A lysine juts from a helix of the target, a bacterial EthD domain-containing protein, at the edge of a site rich in alanine and dotted with methionines and acidic side chains. The binder is an antibody Fv, numbered sequentially along each chain. Nothing here comes from an experiment: the structures and all effects on binding are a model's predictions.

Target sequence: MYRLIVCYGHPDSRTAFDQYYHSTHRPLADKIPGVRQWHAGKCTTPDGSKPPYYLVAELVFDSKHAMEAGLASPEGQAAAADIDNFATGGVTMLITDDWTTADSRESR

Starting design: VH: EVTLKESGPALVKPTQTLTLTCTFSGFGLLAYMGTFGWIRQPPGKALEWLANIFQNDDKYYNPSLKNRLTISKDTSKNQVVLTMTNMDPVDTATYYCARKDIFWEFVWGQGTMVTVSS VL: DIQMTQSPSSLSASVGDRVTITCLASEDIDNDLAWYQQKPGKAPKLLIYAADLLQSGVPSRFSGSGSGTDYTLTISSLQPEDFATYYCQQYHSKRWTFGGGTKVEIK

Folding the sequences together gives this model.
């Protein structure tokens, strides 16, 4: 599994960020082809200190090629371009390739 | 959409230092994300990669030229700058800047011809 | 560094021909490969990235294939505007490298 990790910095207005993300951005990102799962959540830290990011989203794809094709699509381009409309605290993107472990091969 | 334009001298004397500026235009957070690179092409010859600068300011150079090259980026001016020391007539080429975005698309400038002669 | 061996260095073809150009990487580049078309006096034009993804505005007669170390650009039916020099490029490494080019000439 390949994952695109989208880390949003602390916005100028949390209310504006949350409203736009749910009403506009998420519907655009839902159109990206090849996304198997989409997770998003606000960040905290184990010690209660201010986290380095406000919200982290994760888009899960079957493979590197599936991710590349999804992001390159018109829908992927539109979702990426929309980030400017709400991400006043900036954005950081990471890509992870899931490791295969003994636990991941076993049915649980 | 990001566009690129190279600028700098068309004529440089041997031993001088070449400074080329790539000015990028674009709007939004994603314009600052991605990799900028410099590539040259001597007349009638293949493309030769020179240097890259990444979003995090990491820099990489062609090993055969590394002692002569410096790349930098100034996001406040939307510029990427290449400096190449000790120019020689064999360095006569068209110099391109290019950008790879986070979606693996490449955009190239039109190129600028640099002639090195006495 | 990852070395790119492109073949053939030149070929002659007629309009309507199927043209195949190959690129061999010195190590696995995991489909981090682009194909360019270049005409004299012009900057390279991106045709294909990620080995097989067609750039917007590029005619569908162009296609890319391959994996690992072996990659191919195919022009299914050569057109008059396709006579140019073609380059492959890997971007798997932080240091990009280009193939030596393939000149496609009128037969």
């Amino acid at each position: 599994m390949y994952r695109l990790i989208v880390c949003y910095g602390h916005p100028d207005s949390r209310t504006a960020f949350d409203q736009y993300y749910h009403s506009t951005h998420r519907p655009l990102a839902d159109k990206i082809p090849g996304v198997r799962q989409w997770h998003a959540g606000k960040c905290t830290t184990p010690d209660g200190s201010k986290p380095p990011y406000y919200l982290v989203a994760e888009l899960v794809f079957d493979s590197k090629h599936a991710m590349e094709a999804g992001l390159a699509s018109p829908e992927g381009q539109a979702a990426a371009a929309d980030i400017d409309n709400f991400a006043t605290g900036g954005v950081t993107m990471l890509i992870t390739d899931d490791w295969t472990t003994a636990d991941s091969r076993e049915s649980r | 959409e990001v566009t690129l334009k190279e600028s700098g001298p068309a004529l440089v004397k041997p031993t001088q230092t070449l400074t080329l500026t790539c000015t990028f235009s674009g709007f939004g957070l994603l314009a600052y994300m991605g990799t900028f690179g410099w590539i040259r092409q001597p007349p009638g010859k293949a493309l030769e990669w020179l240097a890259n600068i990444f979003q995090n300011d990491d820099k990489y150079y062609n090993p055969s030229l590394k002692n002569r090259l410096t790349i930098s980026k100034d996001t406040s001016k939307n510029q990427v700058v290449l400096t190449m020391t000790n120019m020689d007539p064999v360095d006569t080429a068209t110099y391109y800047c290019a950008r790879k975005d986070i979606f693996w698309e490449f955009v190239w400038g039109q190129g600028t011809m640099v002639t090195v002669s006495s | 560094d990852i070395q790119m061996t492109q073949s053939p260095s030149s070929l002659s073809a007629s309009v309507g021909d199927r043209v195949t150009i190959t690129c061999l990487a010195s190590e696995d580049i995991d489909n981090d490969l682009a194909w360019y078309q270049q005409k004299p006096g012009k900057a390279p034009k991106l045709l294909i990235y990620a080995a097989d993804l067609l750039q917007s505005g590029v005619p569908s007669r162009f296609s890319g294939s391959g994996s690992g170390t072996d990659y191919t650009l195919t022009i299914s039916s050569l057109q008059p505007e396709d006579f140019a020099t073609y380059y492959c490029q890997q971007y798997h490494s932080k240091r990009w490298t280009f193939g030596g080019g393939t000149k496609v000439e009128i037969k």

At the start, light-chain Asp30 and Asp32 form salt bridges with that lysine, target Lys64. Heavy-chain CDR3 lies against target Met67, Glu68, Leu71, Ala80 and Met93, while heavy-chain CDR1 reaches target Asp84. Each variant is made from, and compared with, the best design so far, called the template.

Q: What does leucine in place of heavy-chain Thr35 do?

A: Predicted affinity is about the same, and the template stays. Neither side chain at this CDR1 position keeps in touch with the target. Elsewhere, heavy-chain Trp104 trades target Leu71 for Ile95, one hydrophobic partner for another.

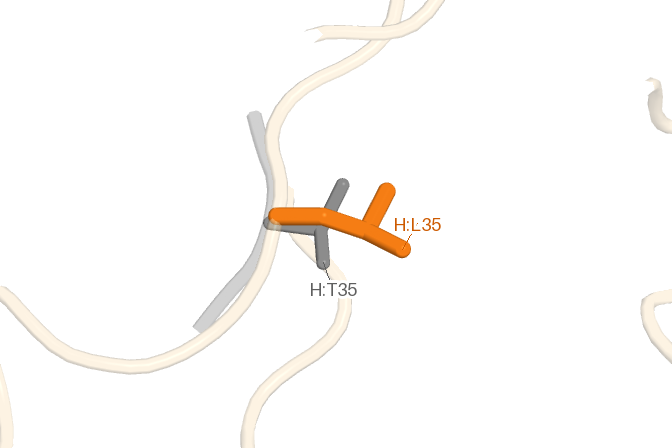
Leucine (orange) in place of heavy-chain Thr35 (gray), with target residues, blue in other close-ups, too distant to draw. In every panel, a dashed line is a polar contact in that particular model; some don't hold up in repeat predictions, and the text doesn't count them.

Q: What follows from histidine in place of heavy-chain Trp104?

A: The predicted effect is neutral, so tryptophan remains. Its large ring in CDR3 covers target Met67, Glu68 and Leu71. Histidine keeps only Glu68 but hydrogen-bonds to it, and heavy-chain Glu105 gains a hydrogen bond to target Gln77. The new polar contacts may offset the lost packing.

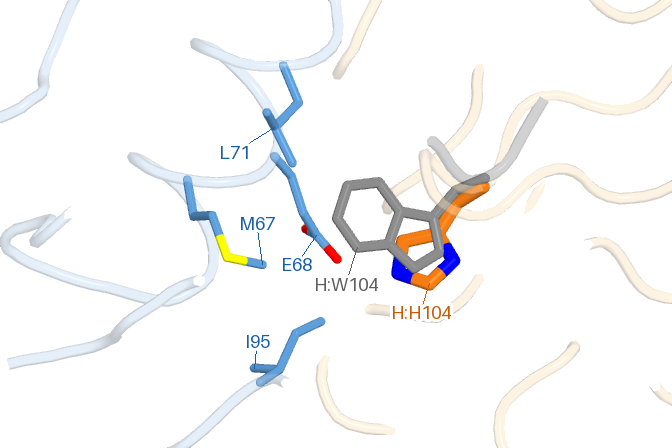
Histidine in place of heavy-chain Trp104, with target Met67, Glu68, Leu71 and Ile95.

Q: What about threonine in place of heavy-chain Leu29, glutamine in place of heavy-chain Glu105 and phenylalanine in place of light-chain Tyr49?

A: Predicted affinity increases greatly, and this variant becomes the template. In CDR1, threonine gives up leucine's packing against target Asp84 and Ala87, but keeps the backbone hydrogen bond to Asp84 and adds another, as suits a hydroxyl beside a carboxylate. Glutamine only grazes target Ala72 and Gln77, though it removes a negative charge near a site bearing acidic residues. The framework phenylalanine rests on target Ala72 as tyrosine did.

Heavy-chain Phe103 also gains packing with target Ala72 and Gln77, and light-chain Ala50 with target Glu68. This variant alone cannot divide the credit among the substitutions.

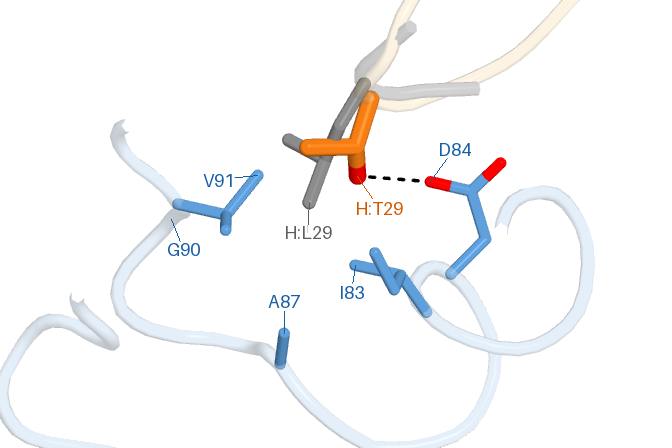
Threonine in place of heavy-chain Leu29, with target Ile83, Asp84 and Ala87.

Q: How do tyrosine in place of heavy-chain Phe103, asparagine in place of heavy-chain Trp104 and tyrosine in place of light-chain Leu53 fare?

A: The predicted effect is strongly negative, and none is kept. Heavy-chain Tyr103 retains phenylalanine's partners. Asparagine hydrogen-bonds to target Glu68 but loses all of tryptophan's packing. In light-chain CDR2, Tyr53 covers target Ala69 and Ala72 instead of Glu68 and Ala69, and light-chain Ala50 also leaves Glu68. Thinner packing along this helix is a plausible cause.

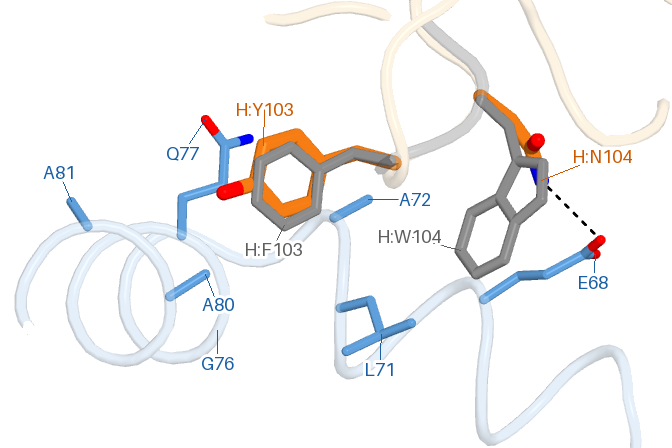
Tyrosine in place of heavy-chain Phe103 and asparagine in place of heavy-chain Trp104, with target Glu68, Leu71, Gln77 and Ala80.

Q: What happens with phenylalanine in place of heavy-chain Met33, glutamate in place of light-chain Asp30 and histidine in place of light-chain Phe49?

A: Predicted affinity decreases sharply, and the template stands. The flexible CDR1 methionine spans target Val91 and Met93, whereas phenylalanine reaches only Val91. Glutamate has aspartate's charge but is longer, and both the salt bridge and the backbone hydrogen bond to target Lys64 disappear. Histidine scarcely meets target Ala72. Any of these losses could contribute.

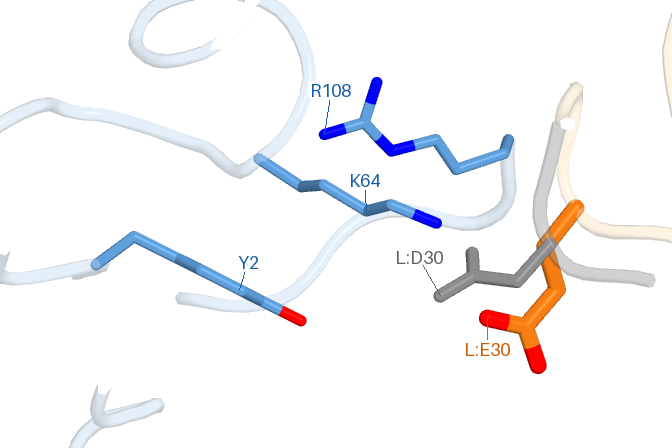
Glutamate in place of light-chain Asp30, with target Tyr2, Lys64 and Arg108.

Q: What does leucine in place of heavy-chain Thr35 do in the present template?

A: Here the predicted effect is negative, and threonine stays. The position still has no lasting contact with the target, although light-chain Ala50 slips off target Glu68. The contacts do not clearly explain why a substitution that was neutral before now has a cost.

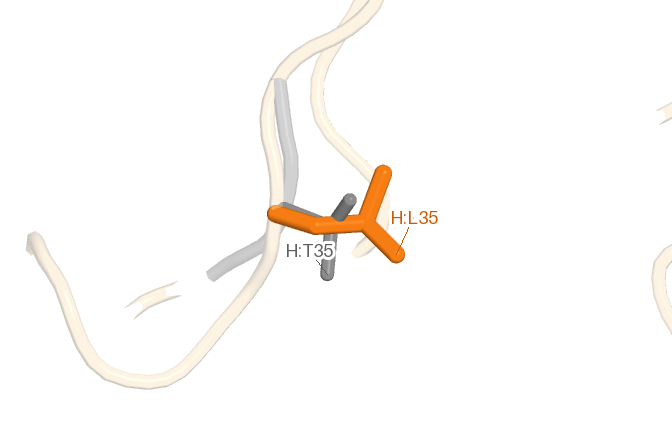
Leucine in place of heavy-chain Thr35, with no target residue near enough to draw.

Q: What comes of histidine in place of heavy-chain Trp104, glutamate in place of light-chain Asp32 and proline in place of light-chain Leu53?

A: There is a large decrease in predicted affinity, and the variant is dropped. Histidine again hydrogen-bonds to target Glu68 while giving up Met67 and Leu71. Glutamate preserves the salt bridge to target Lys64 and remains near the like charge of Glu68. Proline meets target His65 instead of Glu68 and Ala69, and may constrain its loop. Histidine alone was neutral in the starting design, which points tentatively to the light-chain substitutions or the combination.

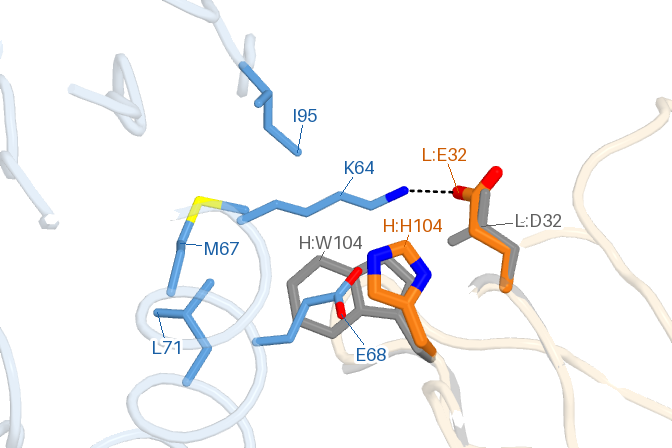
Histidine in place of heavy-chain Trp104 and glutamate in place of light-chain Asp32, with target Lys64, Met67, Glu68 and Leu71.

Q: What about tyrosine in place of light-chain Phe49?

A: Predicted affinity holds steady, and phenylalanine is retained. Either ring rests on target Ala72, so the hydroxyl seems unimportant. This reversal suggests that the earlier gain comes from heavy-chain Thr29, Gln105 or both.

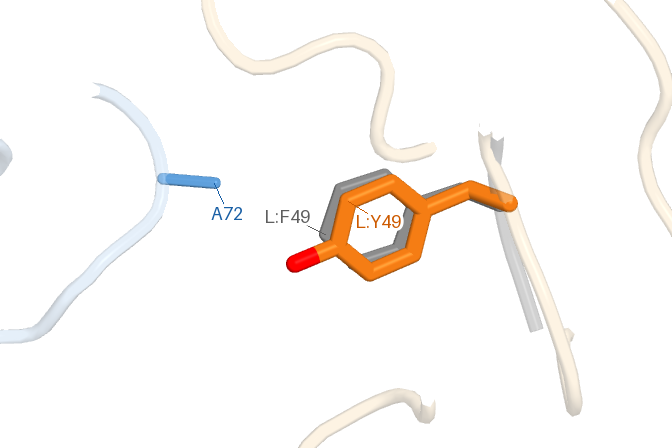
Tyrosine in place of light-chain Phe49, with target Ala72.

Q: How do glutamate in place of heavy-chain Phe103, arginine in place of light-chain Ala50 and valine in place of light-chain Leu53 fare?

A: The predicted effect is heavily negative, and the template is unchanged. The original side chains together cover target Glu68, Ala69, Leu71, Ala72, Gln77 and Ala80. The variant cannot be placed reliably on the target, so its contacts are unknown. Bringing charges onto a largely nonpolar surface may be the problem.

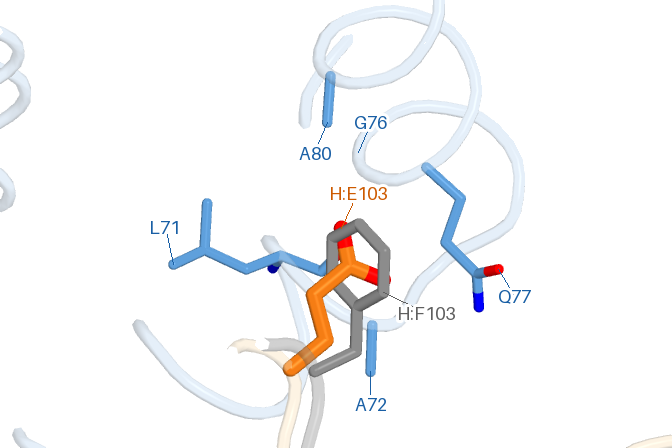
Glutamate in place of heavy-chain Phe103, laid onto the template's pose, with target Leu71, Ala72, Gln77 and Ala80.

Q: What does serine in place of light-chain Lys94 do?

A: It leaves predicted affinity essentially unchanged and is not adopted. Neither residue at this CDR3 position steadily engages the target, so the positive charge appears dispensable.

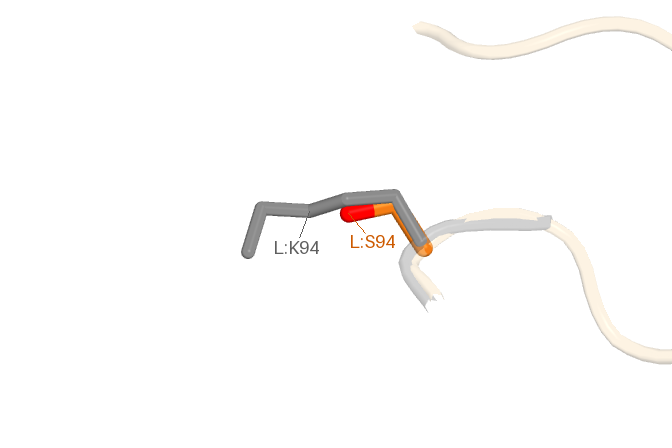
Serine in place of light-chain Lys94, with no target residue near enough to draw.

Q: What follows from leucine in place of heavy-chain Thr29, alanine in place of heavy-chain Gln105 and asparagine in place of light-chain Asp32?

A: Predicted affinity decreases, and none is carried forward. Leucine lies against target Gly90 and Val91, but holds Asp84 through the backbone hydrogen bond alone. Alanine loses glutamine's glancing contacts. Asparagine escapes the like charge of target Glu68 but reduces the Lys64 salt bridge to a hydrogen bond. Weaker polar pairing may be responsible, though no substitution is isolated.

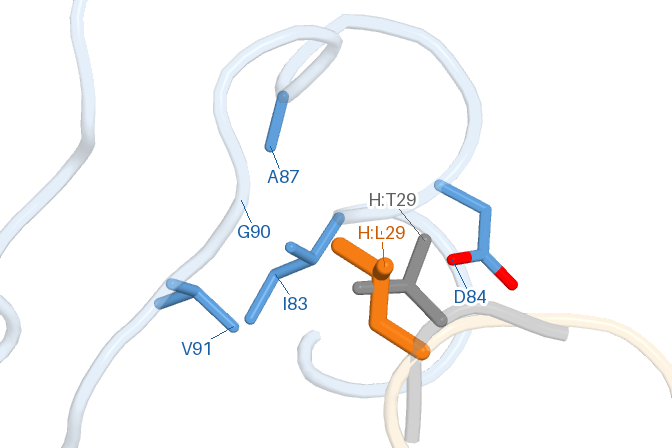
Leucine in place of heavy-chain Thr29, with target Asp84, Gly90 and Val91.

Q: What happens with valine in place of heavy-chain Ile102?

A: The predicted effect is negative, so isoleucine stays. It reaches from CDR3 to target Met93, while valine, one carbon smaller, makes no stable contact. Neighbouring heavy-chain Phe103 also loses target Gln77. Hydrophobic reach seems to matter here.

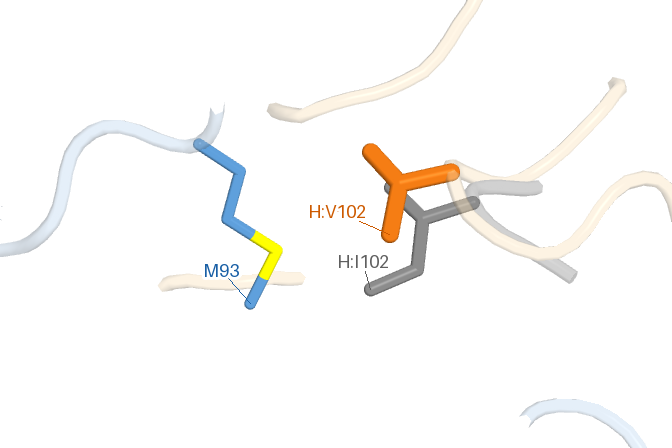
Valine in place of heavy-chain Ile102, with target Met93.

Q: What about phenylalanine in place of heavy-chain Met33, tryptophan in place of heavy-chain Phe103 and glutamate in place of light-chain Asp30?

A: Predicted affinity decreases steeply, and the variant is set aside. Phenylalanine again misses target Met93. Tryptophan keeps target Leu71, Ala72 and Ala80 but not Gln77. Glutamate retains the backbone hydrogen bond to target Lys64, yet again lacks the salt bridge. Both variants pairing heavy-chain Phe33 with light-chain Glu30 fare poorly, which casts suspicion on the pair without separating them.

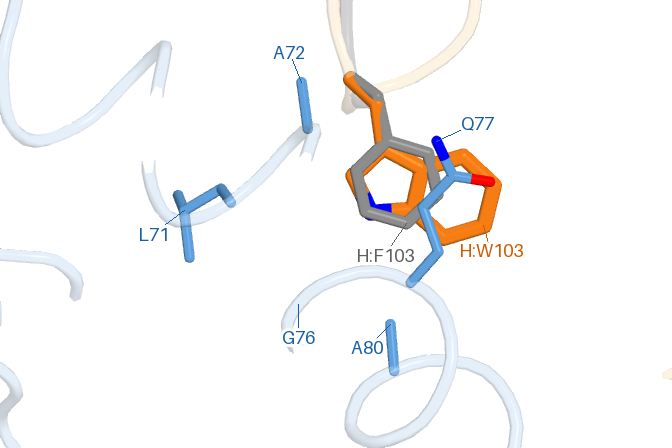
Tryptophan in place of heavy-chain Phe103, with target Leu71, Ala72, Gln77 and Ala80.

Q: What comes of tyrosine in place of heavy-chain Gly28, valine in place of light-chain Phe49 and tryptophan in place of light-chain Leu53?

A: Together they have a large negative predicted effect, and the template remains. Tyrosine adds packing against target Ala81 and Asp84, where glycine only brushes Asp84. Valine falls short of target Ala72, and tryptophan shifts toward Ala72 and away from Glu68. Heavy-chain Phe103 loses target Ala72 as well. Disturbed packing on this helix may outweigh the added contacts, or the loop may need glycine's flexibility.

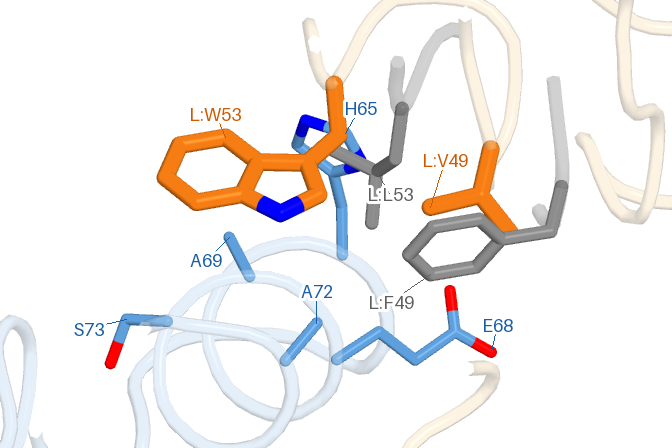
Tryptophan in place of light-chain Leu53 and valine in place of light-chain Phe49, with target His65, Glu68, Ala69 and Ala72.

Q: What does glutamate in place of heavy-chain Gly28 do?

A: Predicted affinity decreases, and glycine is kept. The substitution sets a carboxylate close to target Asp84, so repulsion is a likely contributor, and light-chain Ala50 loses target Glu68. Given the tyrosine variant, this CDR1 position may also simply favor having no side chain.

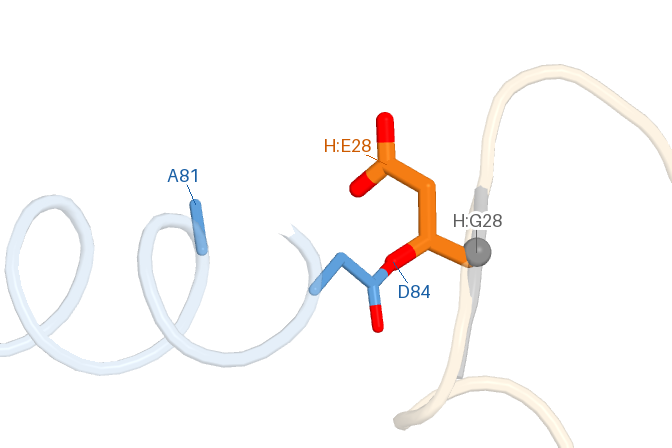
Glutamate in place of heavy-chain Gly28, with target Ala81 and Asp84.

Q: How does valine in place of heavy-chain Leu30 fare?

A: No clear change in predicted affinity results, and leucine stays. Both CDR1 side chains lie against target Ala80, so the smaller one seems sufficient. Heavy-chain Met33 loses target Met93 without evident cost, suggesting that this contact alone is not decisive.

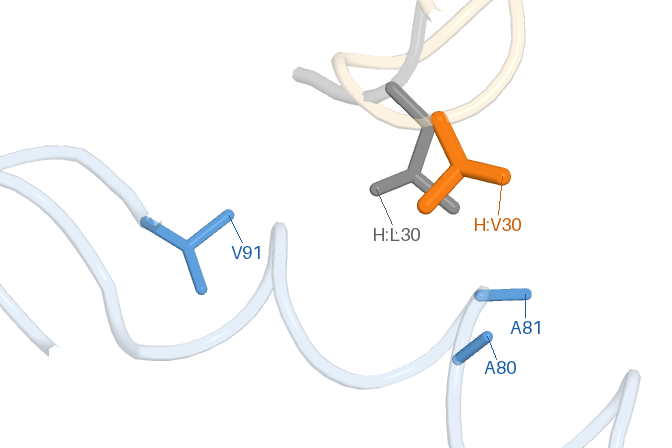
Valine in place of heavy-chain Leu30, with target Ala80, Ala81 and Val91.

Q: What happens with histidine in place of heavy-chain Lys100?

A: The predicted effect is positive, and this variant becomes the template. Neither CDR3 residue makes a steady target contact, but the binder shifts its pose. Heavy-chain Leu30 gains target Ile83 and Met93, and heavy-chain Met33 gains target Thr92. Meanwhile heavy-chain Ile102 leaves target Met93, and heavy-chain Phe103 stops packing against target Ala72 and Gln77. The benefit seems indirect, perhaps through loop shape, and the contacts do not settle its cause.

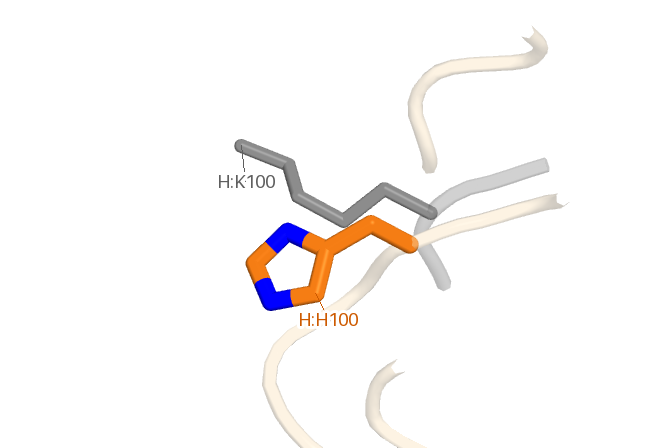
Histidine in place of heavy-chain Lys100, with no target residue near enough to draw.

The best design overall carries heavy-chain Thr29, His100 and Gln105 with light-chain Phe49, and its predicted affinity is far above that of the start.

Final design: VH: EVTLKESGPALVKPTQTLTLTCTFSGFGTLAYMGTFGWIRQPPGKALEWLANIFQNDDKYYNPSLKNRLTISKDTSKNQVVLTMTNMDPVDTATYYCARHDIFWQFVWGQGTMVTVSS VL: DIQMTQSPSSLSASVGDRVTITCLASEDIDNDLAWYQQKPGKAPKLLIFAADLLQSGVPSRFSGSGSGTDYTLTISSLQPEDFATYYCQQYHSKRWTFGGGTKVEIK

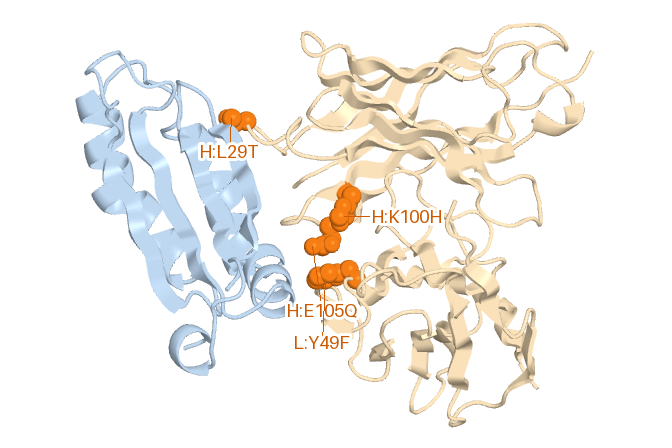
The final complex, with the target pale blue, the binder pale orange and the side chains that differ from the start as orange spheres.

The predictions favor a hydrophobic centre with matched polar partners at its edges. In the confidently modelled final interface, light-chain Asp30 and Asp32 form salt bridges with target Lys64, and light-chain Asp52 hydrogen-bonds to target His65. Across the site, heavy-chain Thr29 offers target Asp84 a small hydrogen-bonding side chain.

Between them, the favored side chains are aliphatic or aromatic. Heavy-chain Leu30 and Met33 cover target Ala80, Ile83, Thr92 and Met93. Heavy-chain Ile102 now meets target Met67 and Leu71, and heavy-chain Phe103 lies on target Leu71, Ala80 and Met93, with a backbone hydrogen bond to Gln77. Heavy-chain Trp104 rests against target Gln77. Target Ala72 takes the neutral heavy-chain Gln105 and an aromatic ring at light-chain position 49, while light-chain Leu53 fits against target His65, Glu68 and Ala69.

The predictions argue against an acidic side chain beside target Asp84 and against shortening heavy-chain Ile102. Less certainly, since the substitutions come in groups, they disfavor lengthening light-chain Asp30, replacing light-chain Leu53 and putting charges into the hydrophobic centre. Positions without direct contact also count: the predictions favor threonine over leucine at heavy-chain position 35, and histidine over lysine at heavy-chain position 100.